# Exploring a minibinder's interface, swap by swap

The target is an HTH marR-type domain-containing protein from Asticcacaulis.

Target sequence: MHDPVEIAARFQNIATRLLRQARVLDEGSSITSAQYSTLSTLFSHPGLPLTELAAFEMVSHPTMSRTVSALIKQGLIVSAKDSQDRRAVRLSLSEAGKVAYQQVYAKRLAIIGAVLKRLKPETVADLLDNFEQLMGKPDS

Starting binder: SARPLTLAQAFAGAALIVLWAIATGKFRRAERLLDELYDRFREGADPEDVRIFREAAENLKREFRAQ

Co-folded model of the target and the binder:
């Protein structure tokens, strides 16, 4: 039975449970969700200046500066002056920052994997088909 | 022209956005992705289905902001 209201209620229950698990993981972690997102961006894009990082994170310059300052104090991000513009600061992960990112990433994937393991293969295929209809195929 | 999304496909897309947000921690971008999904879905969808999905999407955005 494909009752739209029942589908919405089931979705909301599942989404709430997953997001609560992510919050619990953050409460047990030395870094916040915002800090994790910043590490994730620098893992993929080392050497970003603060302005570009703020744009990636969709936050104001002051907010990004505070997040970066906290992560530098924790030894997870390093700053270096740009070799071509010594007023520009380039941000990248330290080795400890890479480890911290990868540890939290693994825990977050475990939350997702625990849900996906319960799904039938045809259900996973349907999700991917829906994603391709919405977003296009990954290689297009 | 693109086919209209079904309600089930819209919720599947929302589920993928949730999983992606959990993996990346990018909840502000997840809000924008959800707005884009809603805009795509409401074109050609039954008005009652649009209302149902909109309510779920707004609830979800509130949860993203709480992260």
């Amino acid at each position: 039975m494909h009752d739209p209201v029942e589908i919405a209620a089931r979705f909301q229950n599942i989404a709430t449970r997953l997001l609560r698990q992510a919050r619990v993981l953050d409460e047990g972690s030395s870094i916040t969700s915002a800090q994790y997102s910043t590490l994730s961006t620098l893992f993929s894009h080392p050497g970003l200046p603060l302005t570009e990082l703020a744009a990636f994170e969709m936050v104001s310059h002051p907010t990004m500066s505070r997040t970066v300052s906290a992560l530098i104090k924790q030894g997870l991000i390093v700053s270096a002056k740009d070799s071509q513009d010594r007023r520009a600061v380039r941000l990248s992960l330290s080795e400890a920052g890479k480890v911290a990112y990868q540890q939290v990433y693994a825990k977050r994937l475990a939350i997702i994997g625990a849900v996906l393991k319960r799904l039938k293969p045809e259900t996973v295929a349907d999700l991917l088909d829906n994603f391709e209809q919405l977003m296009g195929k990954p290689d297009s | 022209s693109a086919r209209p999304l079904t309600l089930a496909q819209a919720f599947a897309g929302a589920a993928l956005i949730v999983l992606w947000a959990i993996a990346t921690g990018k909840f502000r971008r997840a809000e924008r992705l959800l707005d884009e999904l809603y805009d795509r879905f409401r074109e050609g969808a039954d008005p009652e289905d649009v209302r149902i999905f909109r309510e779920a999407a707004e609830n979800l955005k509130r949860e993203f902001r709480a992260q």

Every structure and binding verdict here is computed, not measured in an experiment.

## Mutant 1

The starting binder is the first parent, and it receives p.Ile22Met/p.Thr24Tyr/p.Leu37Phe. Its Ile22, in helix 1, nestles among target Leu18, Leu19, Ala22 and Ile112, while its Thr24 and Leu37 make only glancing contacts. For these swaps, predicted binding is steady, so the parent stays.

Met22 keeps those neighbors except target Ile112. Tyr24 reaches target Tyr105, and Phe37 meets target Phe131, Leu134 and Met135. Extra contacts do not automatically make a better design.

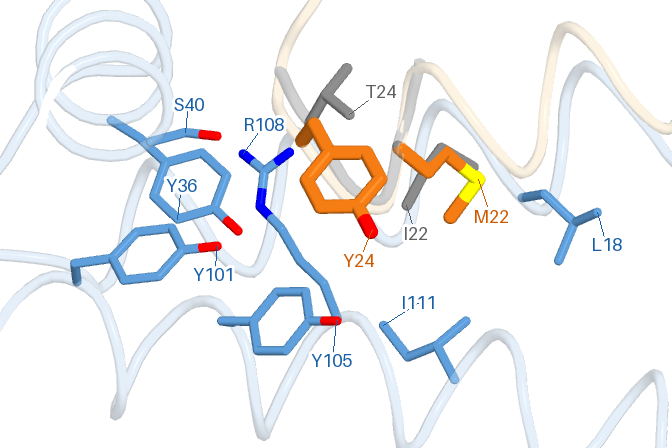
The swaps p.Ile22Met/p.Thr24Tyr, with old side chains gray, new ones orange, and target residues including Leu18, Tyr105 and Arg108 blue. Here and below, any dashes link polar atoms that lie close in one sampled model; only those that persist from model to model count as bonds in the text.

## Mutant 2

In p.Leu7Trp/p.Val18Phe/p.Ile22Thr, Ile22 changes along with two other helix 1 residues: Leu7, which touches target Pro4, and Val18, which touches target Leu19. Given these swaps, the model would expect greatly diminished binding.

Both new aromatics add contacts, but Thr22 loses target Leu18, Leu19 and Ala22. A small polar side chain probably leaves this greasy patch poorly covered.

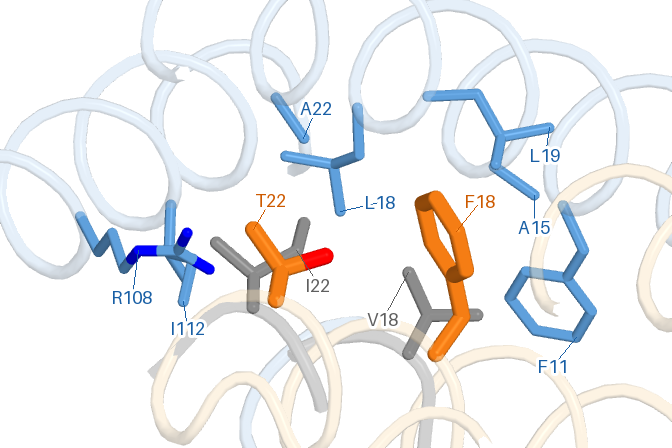
The swaps p.Val18Phe/p.Ile22Thr beside target Ala15, Leu18, Leu19, Ala22 and Ile112.

## Mutant 3

Next comes p.Pro4Glu/p.Arg32His/p.Leu37Phe/p.Phe64Tyr. Binder Pro4 has no stable partner, Arg32 rests on target Met58, Leu37 grazes target Leu134, and Phe64 covers target Leu19. This mutant, compared with the parent, is predicted to preserve affinity, and it is not carried forward.

His32 and Tyr64 keep the old partners, and Phe37 settles against target Leu134 and Met135. These positions seem to allow some variety.

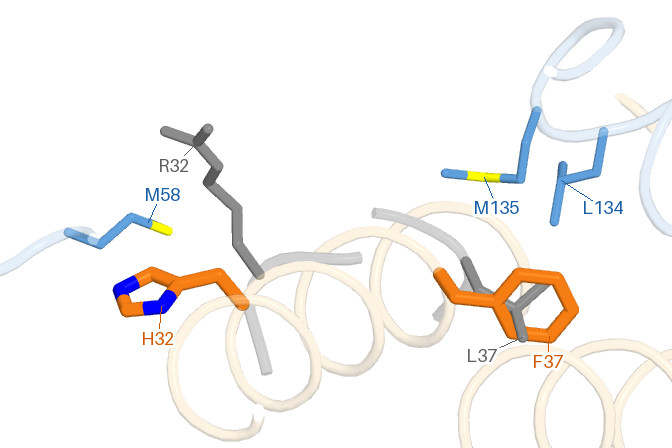
The swaps p.Arg32His/p.Leu37Phe with target Met58, Leu134 and Met135.

## Mutant 4

Three alanines change in p.Ala15Tyr/p.Ala23Pro/p.Ala56Arg. Ala23, late in helix 1, makes a backbone hydrogen bond to target Tyr36, while Ala15 and Ala56 skim target Phe11 and Gln12, respectively. I'd call this set a predicted loser for binding.

All three new side chains find partners, yet binder Ala14 and Leu60 lose target Phe11. The added bulk may disturb the fit around that ring, and proline may strain the helix.

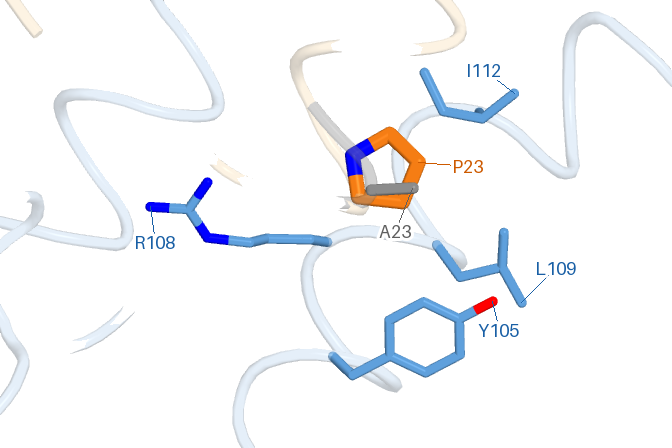
The swap p.Ala23Pro near target Tyr105, Arg108, Leu109 and Ile112.

## Mutant 5

Consider p.Ala8Ile/p.Leu19Tyr/p.Arg40His/p.Asp49Glu. Binder Leu19, in helix 1, lies against target Ile112, and the other three have little or no contact. For these swaps, predicted binding is lower.

Tyr19 adds target Leu18, Ile8 reaches target Ile7, and Glu49 meets target Pro4. The contacts do not explain the decline, though tyrosine's hydroxyl may be ill suited to such nonpolar surroundings.

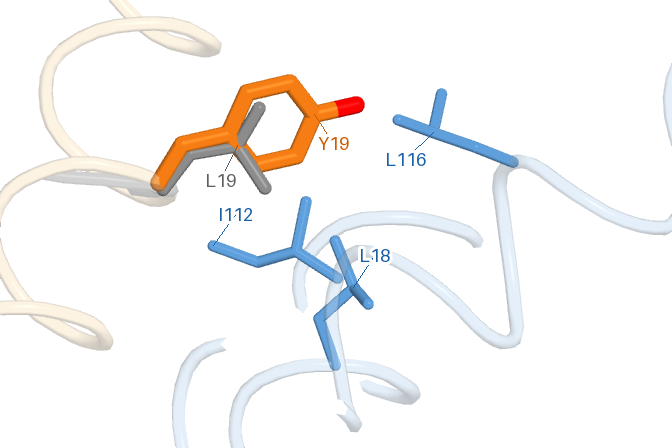
The swap p.Leu19Tyr among target Leu18, Ile112 and Leu116.

## Mutant 6

The set p.Arg3Ser/p.Ala15Ser/p.Ile22Phe/p.Asp49Pro alters three residues with faint contacts at most, plus Ile22 in its patch around target Leu18 and Leu19. Given these swaps, the model would expect diminished binding.

Phe22 gains packing against target Arg108 and Ile111 but gives up target Leu19. The ring appears to cover a different part of the patch, which may be a poor trade.

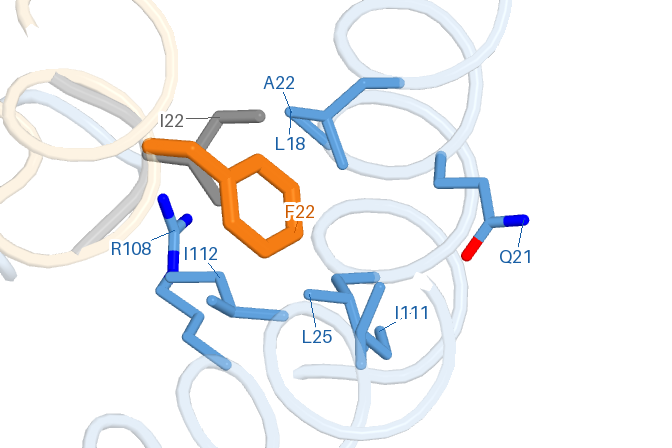
The swap p.Ile22Phe with target Leu18, Ala22, Arg108, Ile111 and Ile112.

## Mutant 7

Now take p.Ala8Leu/p.Lys26His/p.Ala56Val. Lys26, in the loop after helix 1, hydrogen-bonds to target Ser37 and Thr41 and forms a salt bridge with target Glu57. Ala56, in helix 3, brushes target Gln12, and binder Ala8 has no stable partner. This mutant, compared with the parent, is predicted to enhance affinity, and it becomes the new parent.

His26 gives up the salt bridge, keeps a hydrogen bond to target Ser37, and lies against target Thr41 and Phe56. Binder Thr24 and Gly25 gain backbone hydrogen bonds to target Ser40 and Ser37. Val56 fits against target Ala8 and Phe11, while Leu8 remains free. A better-seated loop and snugger nonpolar packing could both contribute.

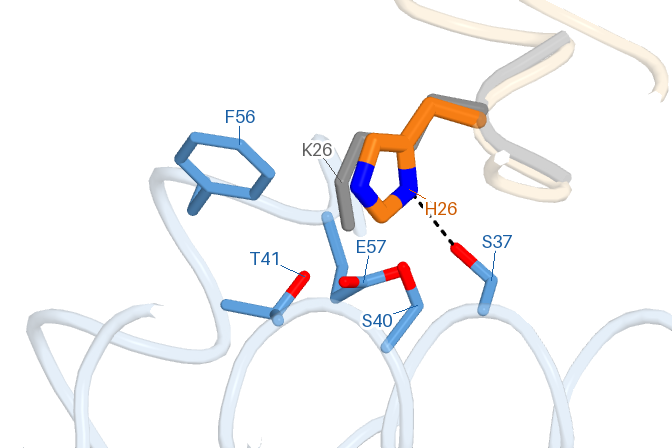
The swap p.Lys26His with target Ser37, Ser40, Thr41, Phe56 and Glu57.

## Mutant 8

In p.Ala10Leu/p.Leu19Asp/p.Leu37Arg, binder Leu19 starts out against target Ile112, with Ala10 and Leu37 just reaching target Leu134. I'd call these swaps a loser for predicted binding.

Asp19 stays against target Ile112, Leu10 and Arg37 find no lasting partner, and binder Ala15 loses target Phe11. Moving a carboxylate from water into a hydrophobic site is a likely cost.

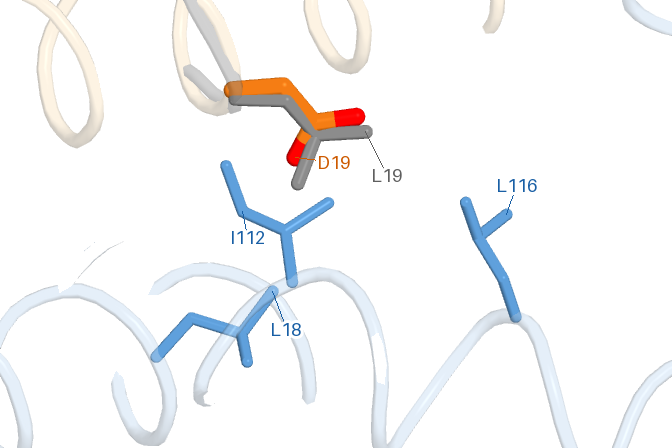
The swap p.Leu19Asp among target Leu18, Ile112 and Leu116.

## Mutant 9

Here the swaps are p.Ala10Arg/p.Thr24Gly/p.Arg40Ile. Thr24 ends helix 1 with a backbone hydrogen bond to target Ser40, Arg40 bonds to the backbone of target Gln133, and Ala10 grazes target Leu134. For this set, predicted binding is much lower.

Both bonds disappear. Binder Ile22 also loses its packing against target Arg108, as does His26 against target Thr41. Flexible glycine may loosen the helix end, though its effect is not isolated.

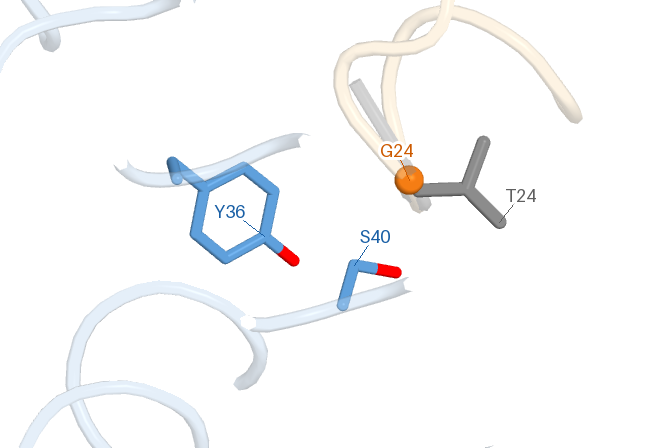
The swap p.Thr24Gly beside target Tyr36 and Ser40.

## Mutant 10

With p.Ile22His/p.Arg28Asn/p.Arg29Ala, the closely packed Ile22 changes alongside two helix 2 arginines. Arg28 lies across target Met58 and Val59, and Arg29 bonds to the backbone of target Phe56. Given these swaps, the model would expect sharply diminished binding.

His22 misses target Leu19, Asn28 trades its packing for a bond to the backbone of target Glu57, and Ala29 loses target Phe56. Giving up nonpolar contact at two sites probably compounds the damage.

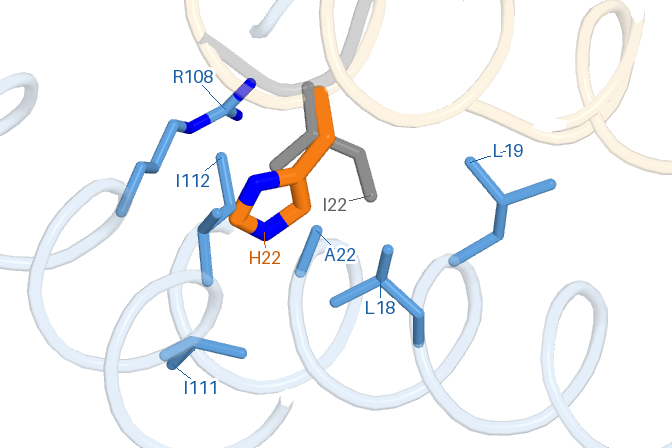
The swap p.Ile22His with target Leu18, Leu19, Ala22, Arg108 and Ile112.

## Mutant 11

The next set is p.Arg3Gln/p.Ile22Tyr/p.Thr24Tyr/p.Gln67Leu. Binder Ile22 touches target Leu19, and the terminal Gln67 bonds to that residue's backbone. Thr24 bonds to target Ser40, and Arg3 skims target Gln133. This mutant, compared with the parent, is predicted to reduce affinity greatly.

Tyr24 keeps the backbone bond, but Tyr22 and Leu67 both let go of target Leu19. Since Tyr24 also appears in the neutral mutant 1, those losses are the likelier cause.

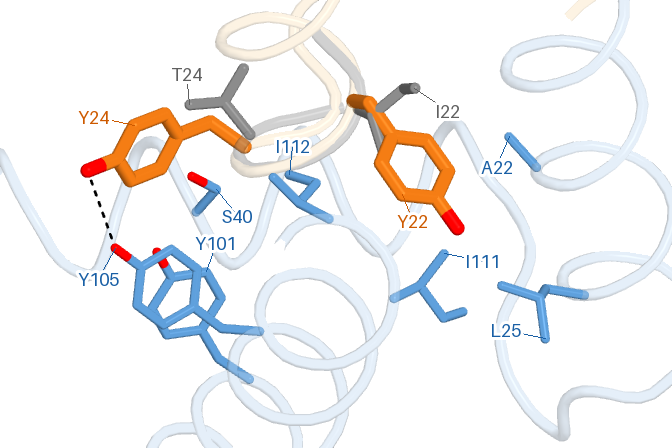
The swaps p.Ile22Tyr/p.Thr24Tyr near target Ala22, Ser40, Tyr105 and Ile111.

## Mutant 12

Consider p.Phe11Leu/p.Ala23Gly/p.Arg28Pro/p.Ala66Arg. Binder Phe11, in helix 1, contacts target Ile7, Ala8 and Phe11. Ala23 bonds to target Tyr36, Arg28 covers target Met58 and Val59, and Ala66 brushes target Arg23. I'd call this combination a predicted loser for binding.

Leu11 keeps the old partners, and Arg66 sits near the like-charged target Arg23. Pro28 hardly reaches the target, and binder Thr24 and Gly25 lose their backbone bonds. Glycine and proline on either side of the loop may unsettle it.

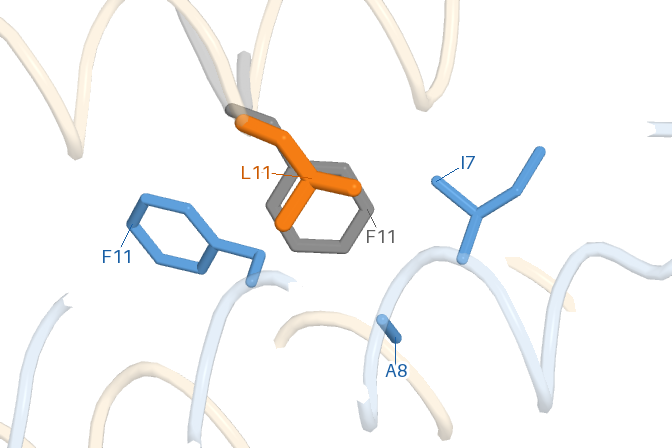
The swap p.Phe11Leu facing target Ile7, Ala8 and Phe11.

## Mutant 13

In p.His26Met/p.Glu55Gln/p.Phe64Asp/p.Ala66Trp, the main contacts at stake are the His26 hydrogen bond to target Ser37 and the packing of Phe64, in helix 3, against target Leu19. For these swaps, predicted binding is lower.

Met26 still touches target Thr41 and Phe56 but lacks the hydrogen bond. Asp64 leaves target Leu19, although Trp66 now reaches it. Either the missing bond or the exchange of a ring for a charge could be responsible.

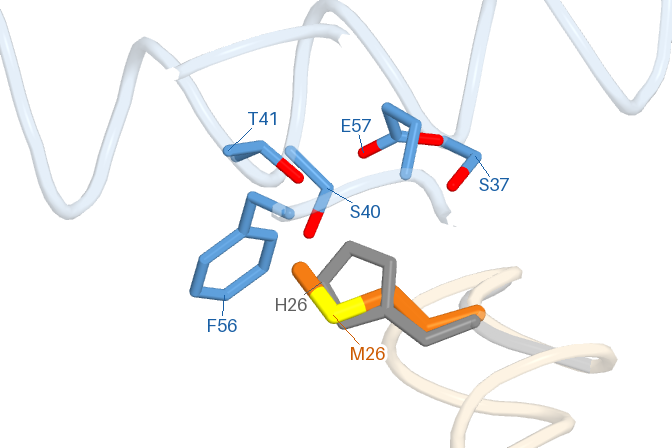
The swap p.His26Met with target Ser37, Ser40, Thr41 and Phe56.

## Mutant 14

Every swap in p.Arg3Ala/p.Phe11Ser/p.Thr24Ser/p.Leu60Val shrinks a side chain. Binder Phe11 and Leu60 both press against target Phe11, Thr24 bonds to target Ser40, and Arg3 is peripheral. Given this set, the model would expect diminished binding.

Ser24 and Val60 keep their contacts, but Ser11 loses target Ile7 and Ala8 and only grazes target Phe11. Serine is probably too small and polar for this site.

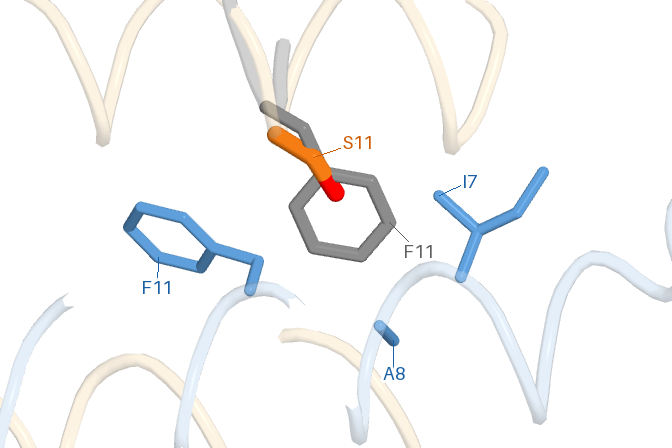
The swap p.Phe11Ser facing target Ile7, Ala8 and Phe11.

## Mutant 15

Now take p.Ala21Leu/p.Ile22Val/p.Arg29Lys/p.Ala66Val. Ile22 spans the patch from target Leu19 to Ile112, Arg29 bonds to target Phe56, and both alanines make only light contact. This mutant, compared with the parent, is predicted to reduce affinity steeply.

Val22 loses target Leu18, Leu19 and Ala22, and the backbone bonds of binder Thr24 and Gly25 vanish. Leu21 reaches target Leu19, and Lys29 shifts to target Met58. Valine is just one carbon smaller than isoleucine, which suggests that reach matters at position 22 as well as hydrophobicity.

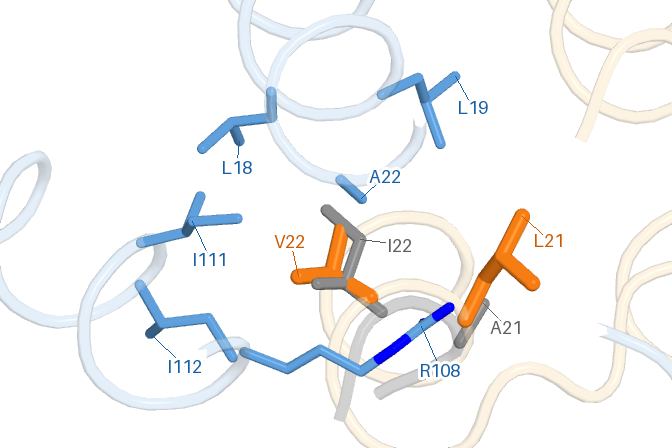
The swaps p.Ala21Leu/p.Ile22Val with target Leu18, Leu19, Ala22 and Arg108.

## Mutant 16

The swaps p.Leu5Ile/p.Glu55Leu/p.Leu60Pro affect the binder's opening loop and helix 3. Leu5 rests on target Leu134, Glu55 skims target Gln12, and Leu60 meets target Phe11. I'd call them a loser for modelled binding.

Leu55 gains a backbone bond to target Gln12, but Ile5 disengages, and neither Pro60 nor binder Phe11 sits firmly against target Phe11. Proline lacks the amide hydrogen that a helix relies on, so it may distort this region.

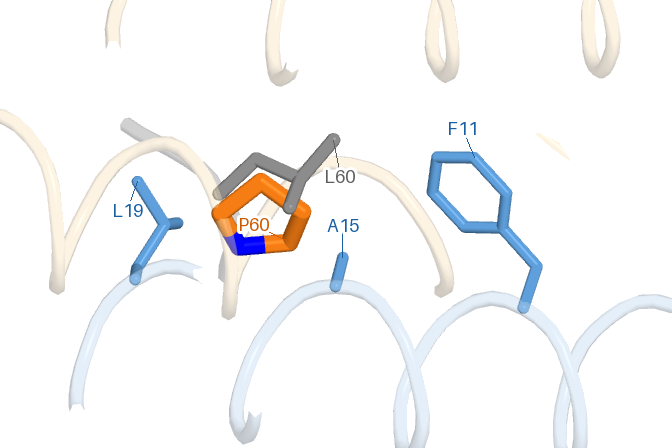
The swap p.Leu60Pro near target Phe11, Ala15 and Leu19.

## Mutant 17

Next comes p.Gln9Asp/p.Phe11Leu/p.Leu16Ala/p.Ala66Arg. Binder Phe11 touches target Ile7, Ala8 and Phe11, and Leu16 touches target Leu127 and Phe131. Binder Gln9 and Ala66 sit at the margins. For these swaps, predicted binding is higher, and this mutant becomes the parent.

Leu11 retains target Ala8 and Phe11, Ala16 retains target Phe131, and Gln67 gains a backbone bond to target Ser33. Arg66, however, lies near the like charges of target Arg20 and Arg23, and the contacts do not readily explain the gain. Leu11 and Arg66 also occur in mutant 12, so the accompanying swaps evidently matter.

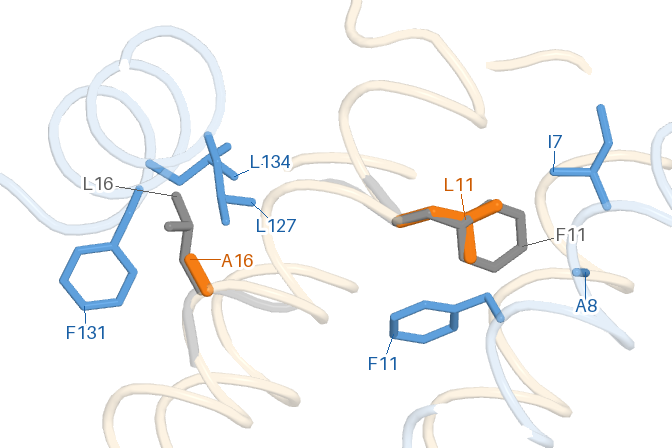
The swaps p.Phe11Leu/p.Leu16Ala with target Ala8, Phe11, Leu127 and Phe131.

## Mutant 18

In p.Arg28Ile/p.Glu55Ile/p.Val56Asn, Arg28 starts on target Met58 and Val59, Val56 on target Phe11, and Glu55 at the edge of target Gln12. Given these swaps, the model would expect diminished binding.

Asn56 keeps its partner and bonds to the backbone of target Ala8. Ile28 makes only faint contacts, however, and binder Thr24 and Gly25 lose their backbone bonds. Arginine's long stem may supply packing that isoleucine cannot.

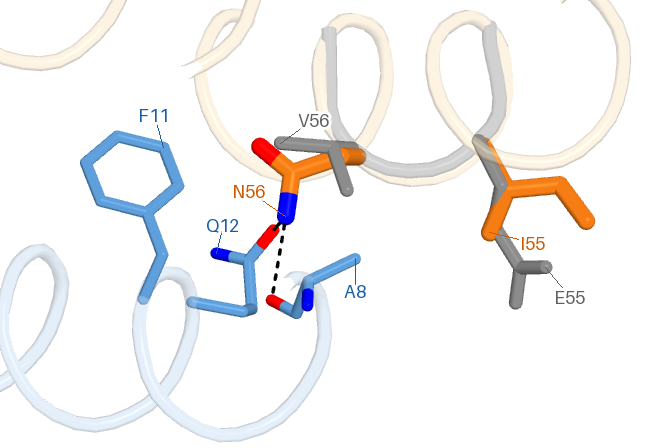
The swaps p.Glu55Ile/p.Val56Asn beside target Ala8, Phe11 and Gln12.

## Mutant 19

Consider p.Leu7Glu/p.Arg40Gln/p.Ile52Tyr. Leu7 touches target Pro4, Ile52 in helix 3 touches target Val5, and Arg40 grazes target Leu134. This mutant, compared with the parent, is predicted to reduce affinity.

Each new residue keeps the old partner, while binder Glu63 loses its salt bridge to target Arg20. That loss may matter, as may the added polarity beside nonpolar target residues.

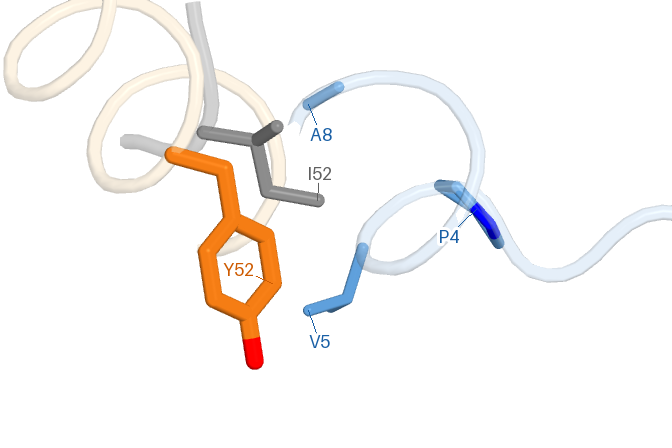
The swap p.Ile52Tyr near target Pro4, Val5 and Ala8.

## What this target wants from a binder

The best design overall is mutant 17: SARPLTLLDALAGAAAIVLWAIATGHFRRAERLLDELYDRFREGADPEDVRIFREVAENLKREFRRQ

It combines p.Ala8Leu/p.Lys26His/p.Ala56Val with p.Gln9Asp/p.Phe11Leu/p.Leu16Ala/p.Ala66Arg. Its predicted binding is far better than that of the starting binder, and its interface is modelled with confidence.

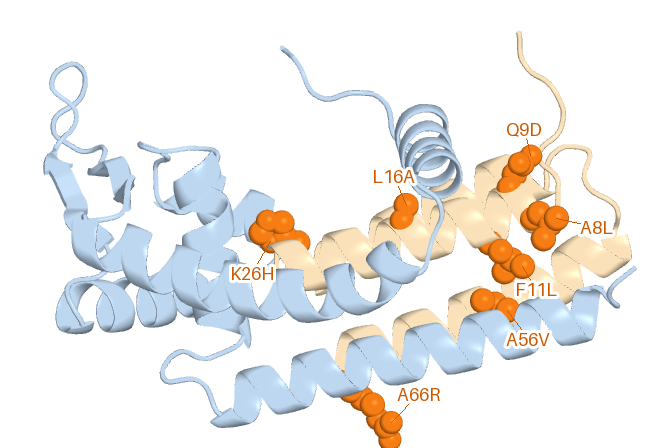
The whole final complex, with the target pale blue, the binder pale orange, and side chains that differ from the start as orange spheres.

Because the swaps come in groups, preferences at single positions are inferences. Most consistently, the predictions favor isoleucine at binder position 22, bridging target Leu18, Leu19, Ala22 and Ile112. Methionine keeps target Leu19 and appears tolerated. Threonine, valine, histidine, phenylalanine and tyrosine all lose that contact and occur in poorer designs.

Around target Phe11, the predictions favor moderate nonpolar side chains: leucine or phenylalanine at binder position 11, valine at 56 and leucine at 60. Against target Ile112, they favor leucine at binder position 19 over tyrosine or aspartate.

At target Ser37, Ser40 and Thr41, they favor binder His26, which both packs and hydrogen-bonds, supported by backbone bonds from Thr24 and Gly25. Nearby, binder Arg28 is preferred across target Met58 and Val59.

The predictions discourage glycine or proline in the contacting helices, charged or small polar side chains in the hydrophobic patches, and bulk that gains new contacts at the expense of these central ones.